# Reading a Helical Minibinder Against a SnoaL-like Domain, One Mutant at a Time

The target is the SnoaL-like domain-containing protein from leotiomyceta.

Target sequence: MAQHNPCLSPTDIVRKLLANTLNEDVLGELVAPDATYISLTYDNPELTKILPWAGTSPTGGAAAIIKAFGGVEQHWQNELFEILTCFCVDEDVAVFGKFTYRSKTLGKASTSPFAMWCKVRDGRIIFLQFLEDSFGTTNTFYTGGQRTFNTIHTKREIEI

Starting binder, the first parent sequence: PSPEERVAMEAEIERLNARIRRILRRREEIEQSGDEALREEEERLAALHKAAFARVMELFRRLSA

This is the structural model for those sequences.
């Protein structure tokens, strides 16, 4: 009888999570109870109006991760996913990659780099932060209207 | 997967992602053109894209098992 559950390295654990983001059973094995989950920023109420999962999850754990990636699946078609590099030092795991999301409501696409910082302890993720170009991803839902900015290089207001 | 199988699967992912990037560029060109005569091409590309991406994710899942 061969063993079915070899000890996974920290990078293997994180790669397995990324391959199974909506699978409750798999994430329940990989993620510690109440693991810290941060989507993008720490606290950004304006971003949360657009991306409701943004920020530090109040409850954490596998459920928070599934809620965030479930939101992605609900609102975007994922059209590209590449890990460019993944490595660990002690308990810290870094992932750098890129993805393309196309909004289901408007058909607008954004290609964003992503980074993911995880901490793995005792074979389980205890911390995960996912980072992306949120200006790009939120722009896939932009229907029009104008926001005025004062540019630092022209000293004029611009609208976007 | 064996070491040989892993190399083959990684190479296939690279080939599929290169195809996906080419499809994305062409779909962007079609969208920017506004040329309604290209609608059937866009629809065909979207279907090919979806199939290629599904295959990439399946291979990634297998490599990450």
């Amino acid at each position: 009888m061969a063993q079915h559950n070899p000890c996974l390295s920290p990078t293997d654990i994180v790669r397995k999570l990324l391959a199974n983001t909506l699978n409750e059973d798999v994430l329940g094995e990989l993620v510690a109870p109440d693991a810290t989950y941060i989507s993008l920023t720490y606290d950004n109420p304006e971003l949360t109006k657009i991306l409701p999962w943004a920020g530090t999850s109040p409850t954490g754990g596998a459920a928070a991760i599934i809620k965030a990636f479930g939101g992605v699946e609900q609102h975007w078609q994922n059209e590209l996913f590449e890990i460019l590099t993944c490595f660990c030092v002690d308990e810290d795991v870094a992932v750098f990659g890129k993805f393309t999301y196309r909004s289901k409501t408007l058909g607008k696409a954004s290609t964003s780099p992503f980074a993911m910082w995880c901490k793995v302890r005792d074979g389980r993720i205890i911390f995960l932060q996912f980072l992306e170009d949120s200006f790009g991803t939120t722009n896939t839902f932009y229907t029009g209207g104008q926001r005025t900015f004062n540019t630092i290089h022209t000293k004029r207001e611009i609208e976007i | 997967p064996s070491p040989e199988e892993r190399v083959a699967m990684e190479a296939e992912i690279e080939r599929l992602n290169a195809r996906i990037r080419r499809i994305l560029r062409r779909r962007e060109e079609i969208e920017q053109s506004g040329d309604e005569a290209l609608r059937e091409e866009e629809e065909r590309l979207a279907a090919l894209h979806k199939a290629a991406f599904a295959r990439v994710m399946e291979l990634f899942r297998r490599l990450s098992a």

Every structure here, and every change in binding, is computed rather than measured.

## 1. F53N and F60L

Would F53N together with F60L, both in the binder's helix 2, tighten or loosen the grip on the target?

Result: Loosen it, by a large predicted margin; the parent sequence stays. In the parent, Phe53 lies against the target's Asn78, Glu79, Leu80 and Phe81, while Phe60 meets the target's Leu18, Ala19, Phe81 and Ile83. The mutant's pose is too uncertain to read new contacts. Polar Asn53 probably suits Leu80 and Phe81 poorly, but the two edits can't be separated.

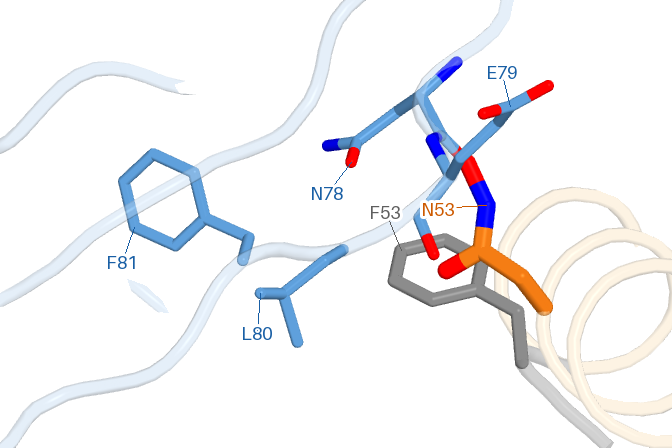
Close-up of F53N, with the old side chain gray, the new one orange, and target residues Asn78, Glu79, Leu80 and Phe81 blue. The close-ups each come from a single predicted structure, whose polar contacts are dashed; some don't hold up in repeat predictions, and the text doesn't count them.

## 2. F53N and S64A

Describe how the mutant carrying F53N and S64A, both in helix 2, binds the target compared with the parent sequence.

Result: It is predicted to bind far more weakly, so the parent is unchanged. Phe53 covers the target's Asn78 to Phe81 stretch; Ser64 only grazes the target's Arg15, Lys16 and Ala19. No dependable pose emerges for the mutant. Losing the large hydrophobic ring at 53 is a likely contributor, though S64A comes along with it.

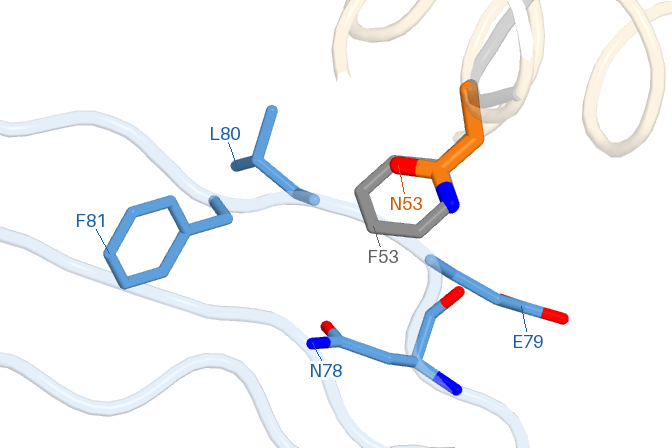
Close-up of F53N laid onto the earlier design's pose, with target residues Asn78, Glu79, Leu80 and Phe81.

## 3. F53Y and S64G

Would swapping the parent sequence for the F53Y, S64G mutant improve our hit against the target?

Result: No, a setback is predicted, a plain one; the parent stays. Tyr53 keeps an aromatic ring but adds a polar hydroxyl where Phe53 meets the target's Leu80 and Phe81. Gly64 removes the side chain that lightly touches Arg15, Lys16 and Ala19. Glycine may also loosen the helix. The model doesn't settle the mutant's placement, so neither edit can be singled out.

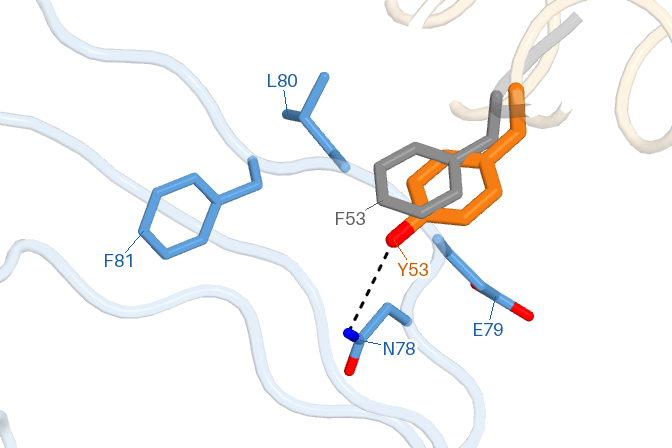
Close-up of F53Y, with target residues Asn78, Glu79, Leu80 and Phe81.

## 4. F53L and F60P

Claim: the F53L, F60P mutant and the parent sequence bind the target about equally. True or false?

Result: False; the mutant is predicted to bind far worse, and the parent is kept. Both edits replace rings that touch the target: Phe53 along Asn78 to Phe81, Phe60 at Leu18, Ala19, Phe81 and Ile83. The new contacts can't be trusted. Proline tends to break helices, so Pro60 may disturb helix 2 itself, with F53L as a possible second cost.

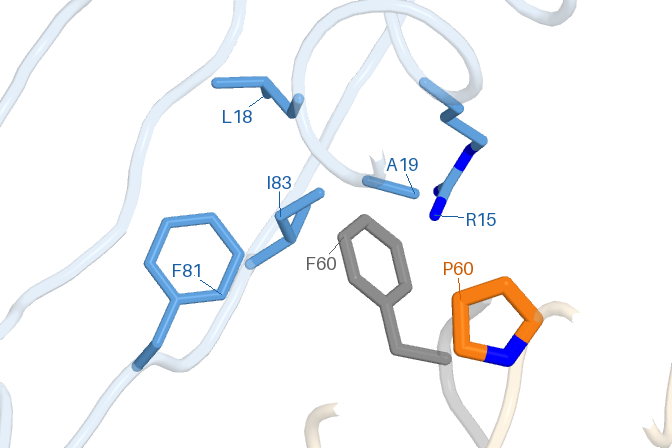
Close-up of F60P laid onto the earlier design's pose, with target residues Arg15, Leu18, Ala19, Phe81 and Ile83.

## 5. L24Y and F53H

Would L24Y in helix 1 plus F53H in helix 2 tighten or loosen the grip on the target?

Result: Loosen it, with a large predicted loss; the parent remains. Leu24 rests against the target's Thr100, and Phe53 against Asn78, Glu79, Leu80 and Phe81. How the mutant would sit is unclear. Tyr24 is bulkier than leucine and His53 more polar than phenylalanine, so either could fit badly; the pair doesn't say which matters more.

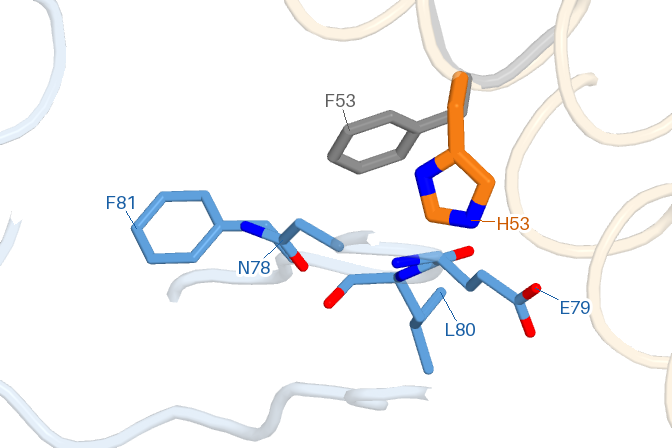
Close-up of F53H laid onto the earlier design's pose, with target residues Asn78, Glu79, Leu80 and Phe81.

## 6. L24F and F53L

Describe how the L24F, F53L mutant, which has one edit in each helix, binds the target compared with the parent sequence.

Result: It is expected to bind much more weakly, and the parent is retained. Leu24 touches the target's Thr100; Phe53 covers Asn78 through Phe81. Both new residues are hydrophobic, so polarity isn't the issue. Size may be: Phe24 is larger than what it replaces, and Leu53 is smaller. Without a reliable mutant pose, this stays a guess.

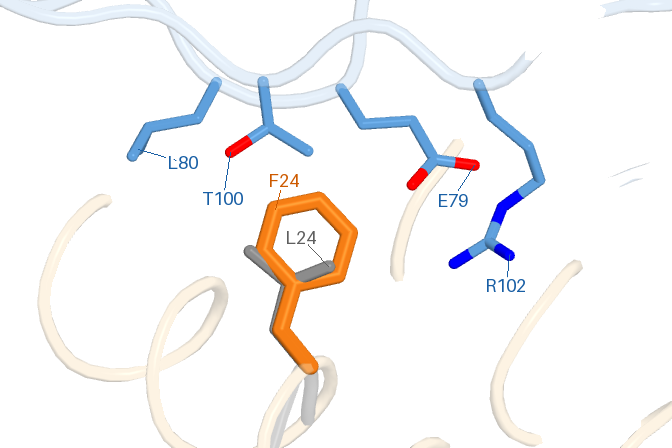
Close-up of L24F laid onto the earlier design's pose, with target residues Glu79, Leu80, Thr100 and Arg102.

## 7. R61T and S64D

Would swapping the parent sequence for the R61T, S64D mutant, edited near the end of helix 2, improve our hit against the target?

Result: No, a large setback is predicted; the parent stands. Both original residues make only slight contact, Arg61 with the target's Ala19 and Asn20, Ser64 with Arg15, Lys16 and Ala19. Charge alone would suggest that Asp64 suits Arg15 and Lys16. The contacts therefore don't explain the loss, and the mutant's pose is too doubtful to help.

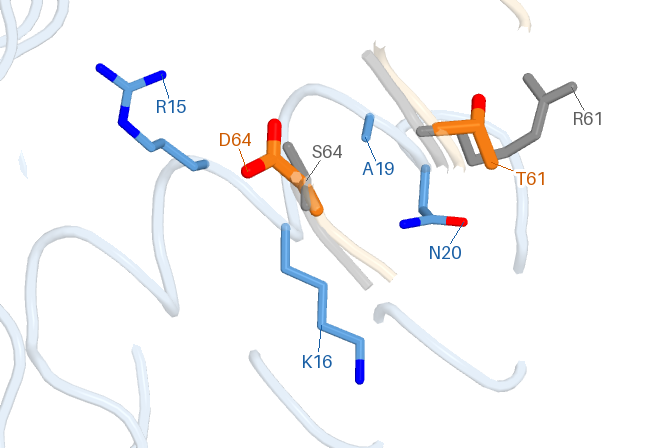
Close-up of S64D and R61T, with target residues Arg15, Lys16, Ala19 and Asn20.

## 8. E29A and F53H

Claim: the E29A, F53H mutant and the parent sequence bind the target about equally. True or false?

Result: False; the mutant is predicted to bind worse, and the parent carries on. Residue 29, in helix 1, has no steady target contact before or after its edit. At 53, histidine gains a hydrogen bond to the backbone of the target's Asn78 and still touches Asn78, Glu79 and Leu80, but loses Phe81. That lost hydrophobic contact probably outweighs the new hydrogen bond, though E29A isn't ruled out.

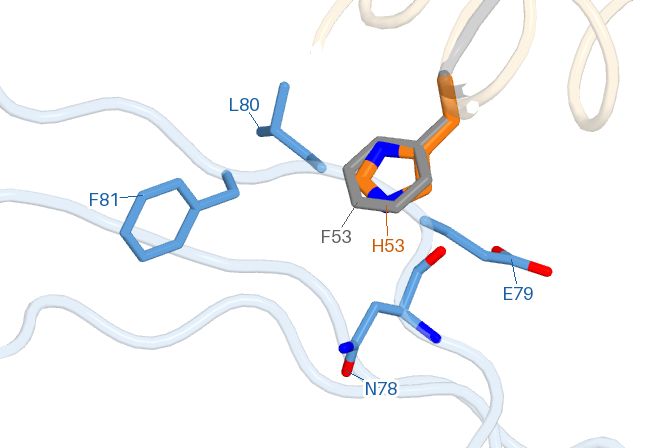
Close-up of F53H, with target residues Asn78, Glu79, Leu80 and Phe81.

## 9. H49V and F60K

Would H49V and F60K, both in helix 2, tighten or loosen the grip on the target?

Result: Loosen it, and by a lot, according to the prediction; the parent is unchanged. His49 touches the target's Glu79 and hydrogen-bonds to its backbone, a bond valine's side chain can't make. Phe60 sits among Leu18, Ala19, Phe81 and Ile83, where a charged lysine is likely unwelcome. The mutant's own contacts are unresolved, and the blame can't be divided.

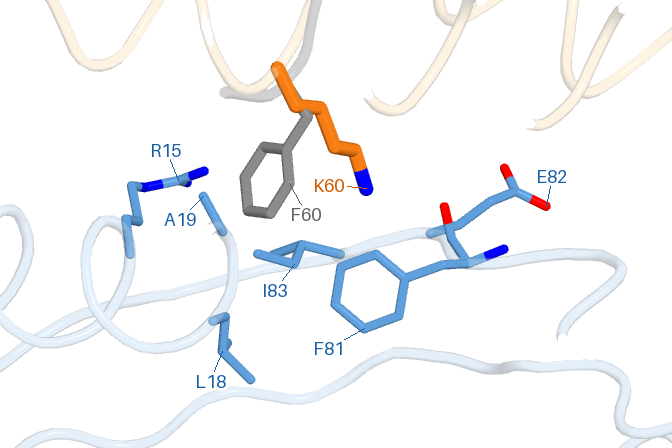
Close-up of F60K laid onto the earlier design's pose, with target residues Arg15, Leu18, Ala19, Phe81, Glu82 and Ile83.

## 10. F53Y and F60I

Describe how the F53Y, F60I mutant binds the target compared with the parent sequence.

Result: It is predicted to bind far more weakly; the parent stays in place. Phe53 meets the target's Asn78, Glu79, Leu80 and Phe81, and Phe60 meets Leu18, Ala19, Phe81 and Ile83. Tyr53 retains its ring, while Ile60 stays hydrophobic but gives up its own. Losing aromatic surface at 60 may hurt, but the uncertain pose and paired edits leave that open.

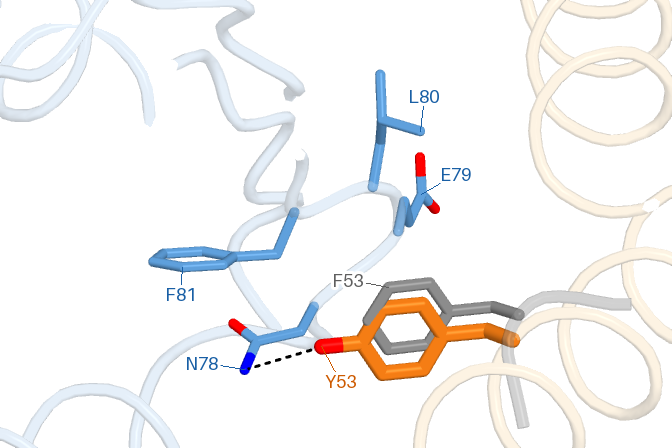
Close-up of F53Y, with target residues Asn78, Glu79, Leu80 and Phe81.

## 11. N17H and F53L

Would swapping the parent sequence for the mutant with N17H in helix 1 and F53L in helix 2 improve our hit against the target?

Result: No, the prediction is a large setback, and the parent is kept. Asn17 contacts the target's Glu82, while Phe53 spans Asn78 to Phe81. Leu53 is hydrophobic but smaller and lacks the ring, so it may cover less of that surface. The effect of His17 can't be isolated, and no trustworthy new contacts are available.

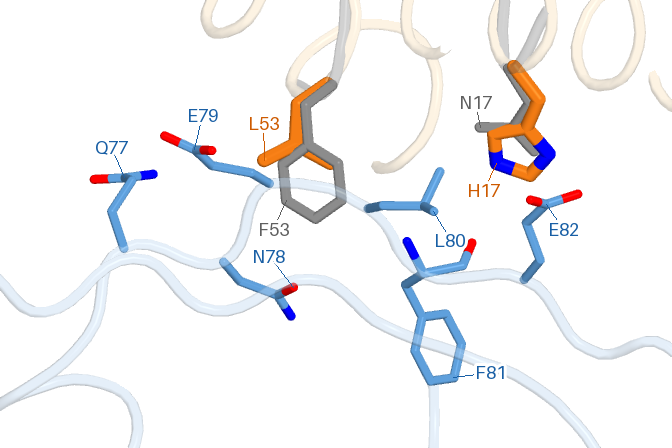
Close-up of F53L and N17H laid onto the earlier design's pose, with target residues Gln77, Asn78, Glu79, Leu80, Phe81 and Glu82.

## 12. I13K and S64N

Claim: the I13K, S64N mutant, with one edit in each helix, and the parent sequence bind the target about equally. True or false?

Result: False; the mutant is predicted to bind better, and it becomes the new parent sequence. Residue 13 has no steady target contact as isoleucine or lysine. At 64, serine's slight touch on the target's Arg15, Lys16 and Ala19 gives way to firmer asparagine contact with Arg15. Asparagine's larger side chain may help there, though I13K could also contribute.

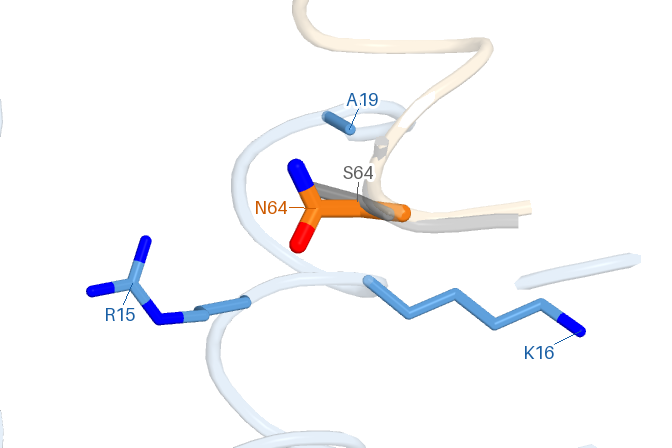
Close-up of S64N, with target residues Arg15, Lys16 and Ala19.

## 13. N17Y and F53R

Would N17Y in helix 1 and F53R in helix 2 tighten or loosen the grip on the target?

Result: Loosen it, with a large predicted drop; the parent, now carrying Lys13 and Asn64, stays. Asn17 touches the target's Glu82, and Phe53 lies over Asn78, Glu79, Leu80 and Phe81. Arg53 brings charge to a spot bordered by hydrophobic Leu80 and Phe81, a probable mismatch. Tyr17 may matter too, and the mutant's placement is unresolved.

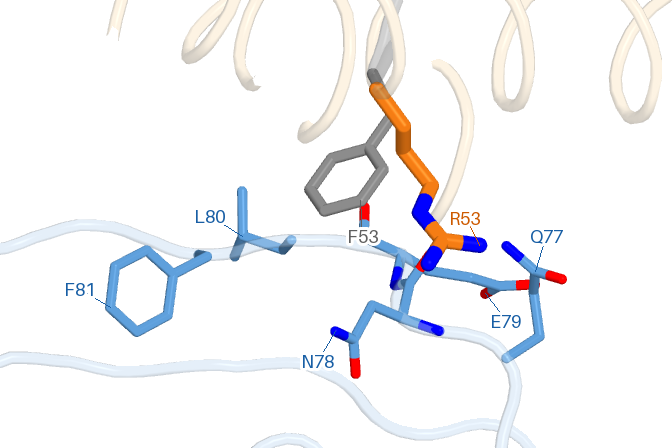
Close-up of F53R laid onto the earlier design's pose, with target residues Gln77, Asn78, Glu79, Leu80 and Phe81.

## 14. H49I and N64A

Describe how the H49I, N64A mutant, edited twice in helix 2, binds the target compared with the parent sequence.

Result: It is predicted to bind more tightly and becomes the new parent sequence. Ile49 gives up histidine's hydrogen bond to the backbone of the target's Glu79 but still touches that residue. Ala64 contacts Lys16 instead of Arg15. Elsewhere, Ile20 gains contact with Leu80 and Arg27 with Arg102, while Met57 loses Phe81. These mixed changes don't single out a cause.

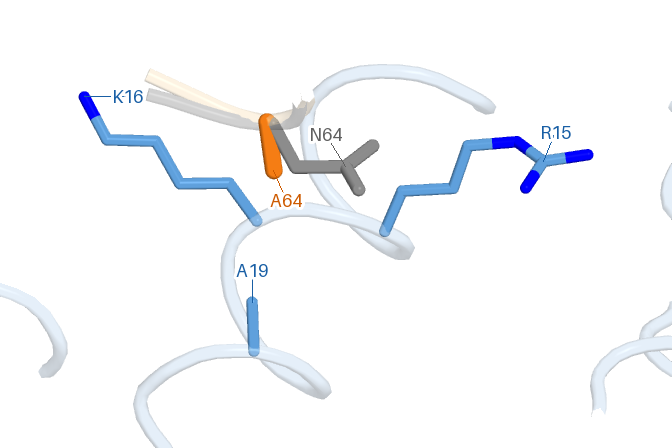
Close-up of N64A, with target residues Arg15, Lys16 and Ala19.

## 15. I20L and A64N

Would swapping the parent sequence for the mutant with I20L in helix 1 and A64N in helix 2 improve our hit against the target?

Result: No, it's predicted to be a lateral change, so the parent, with Lys13, Ile49 and Ala64, remains. Leu20 keeps isoleucine's contact with the target's Leu80, and Asn64 trades Lys16 for Arg15. Isoleucine and leucine are similar in size and both hydrophobic, which plausibly explains the small effect at 20.

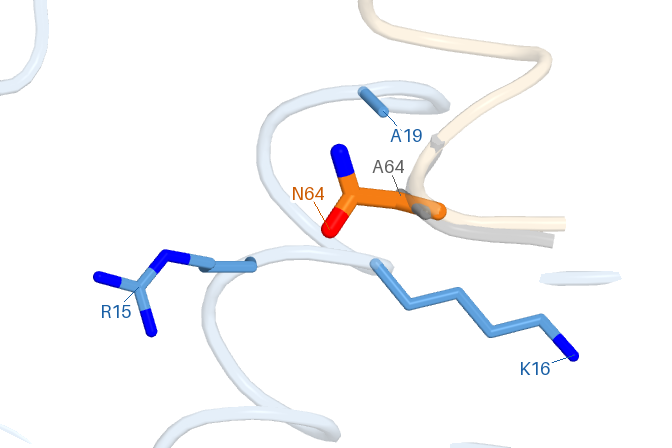
Close-up of A64N, with target residues Arg15, Lys16 and Ala19.

## 16. R21D and L24Y

Claim: the R21D, L24Y mutant, edited twice in helix 1, and the parent sequence bind the target about equally. True or false?

Result: False; the mutant is predicted to bind far worse, and the parent stays. Arg21 touches the target's Leu80 and forms a salt bridge with Glu82, despite a like charge near Lys98. Leu24 contacts Glu79, Leu80 and Thr100. Asp21 would likely repel Glu82 rather than pair with it. L24Y may add to the loss, and the mutant pose isn't reliable.

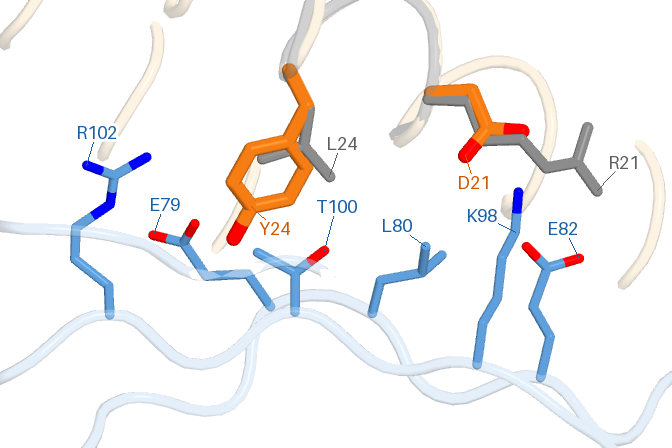
Close-up of L24Y and R21D laid onto the earlier design's pose, with target residues Glu79, Leu80, Glu82, Lys98, Thr100 and Arg102.

## 17. N17Q and R21S

Would N17Q and R21S, both in helix 1, tighten or loosen the grip on the target?

Result: Loosen it, by a wide predicted margin; the parent is retained. Asn17 and Arg21 both meet the target's Glu82, and Arg21 also touches Leu80. Neutral Ser21 can't replace the salt bridge, a likely cost. Gln17 keeps asparagine's chemistry in a longer side chain, but its share of the result is unknown, as are the new contacts.

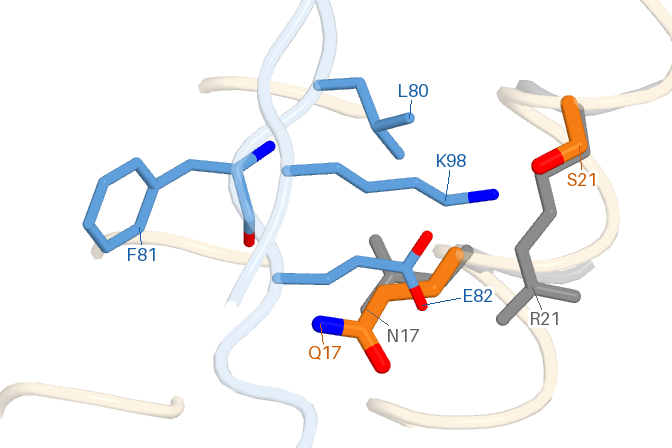
Close-up of R21S and N17Q laid onto the earlier design's pose, with target residues Leu80, Phe81, Glu82 and Lys98.

## 18. R61Y and A64G

Describe how the R61Y, A64G mutant, edited near the end of helix 2, binds the target compared with the parent sequence.

Result: It is predicted to bind far more weakly, and the parent is unchanged. Tyr61 contacts the target's Asn20 where Arg61 met Ala19, and Gly64 leaves only a faint contact with Lys16. Binder Lys50 gains contact with Gln77. These modest shifts don't account for so large a drop; glycine's flexibility within a helix may contribute.

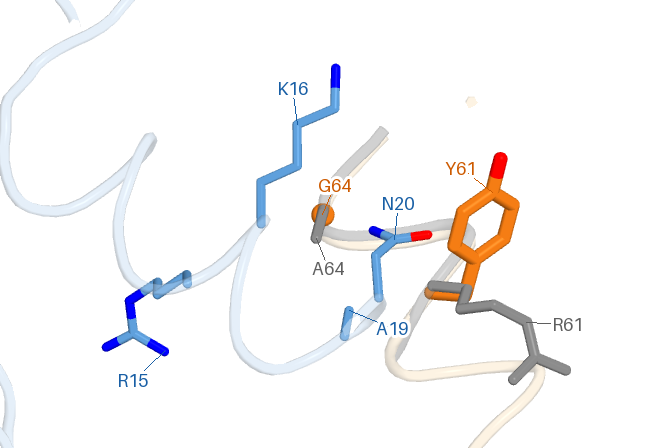
Close-up of R61Y and A64G, with target residues Arg15, Lys16, Ala19 and Asn20.

## The design that stands at the end

The overall best is the mutant from trial 14. It differs from the start by I13K, H49I and S64A, and its predicted binding is far better than the starting design's.

Final sequence: PSPEERVAMEAEKERLNARIRRILRRREEIEQSGDEALREEEERLAALIKAAFARVMELFRRLAA

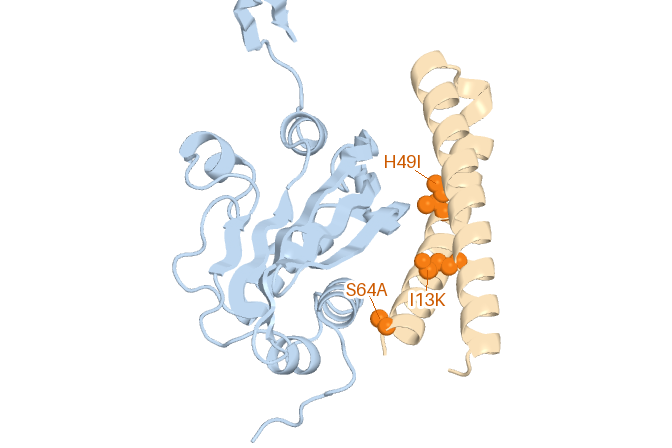
The whole final complex, target pale blue and binder pale orange, with side chains that differ from the start as orange spheres.

## What this target wants from a binder

The predictions favor a hydrophobic core on helix 2. Phe53 covers the target's Asn78 to Phe81, and Phe60 reaches Arg15, Leu18, Ala19, Phe81 and Ile83. Every replacement tried at either position sits in a weaker mutant, so keeping both phenylalanines is the safest reading, even though each came with a second edit. Polar or charged groups look risky there, and so does proline at 60.

On helix 1, the predictions favor a medium-sized hydrophobic residue at 20, where isoleucine and leucine look interchangeable, and leucine at 24, where both larger aromatics appear in losing pairs. Arg21 is best kept positive to pair with the target's Glu82. Asn17 is worth keeping too, though its edits were never isolated. Arg27 and Glu31 form predicted salt bridges with the target's Glu79 and Arg102, but neither was varied.

The edges leave more room. Ile49 belongs to the best design, and position 64 accepts alanine or asparagine; glycine and aspartate there appear only in weaker mutants. Arg61 is prudent to keep, for reasons the contacts don't settle. Lys13 came in with a gain but touches nothing steadily, so its value remains open.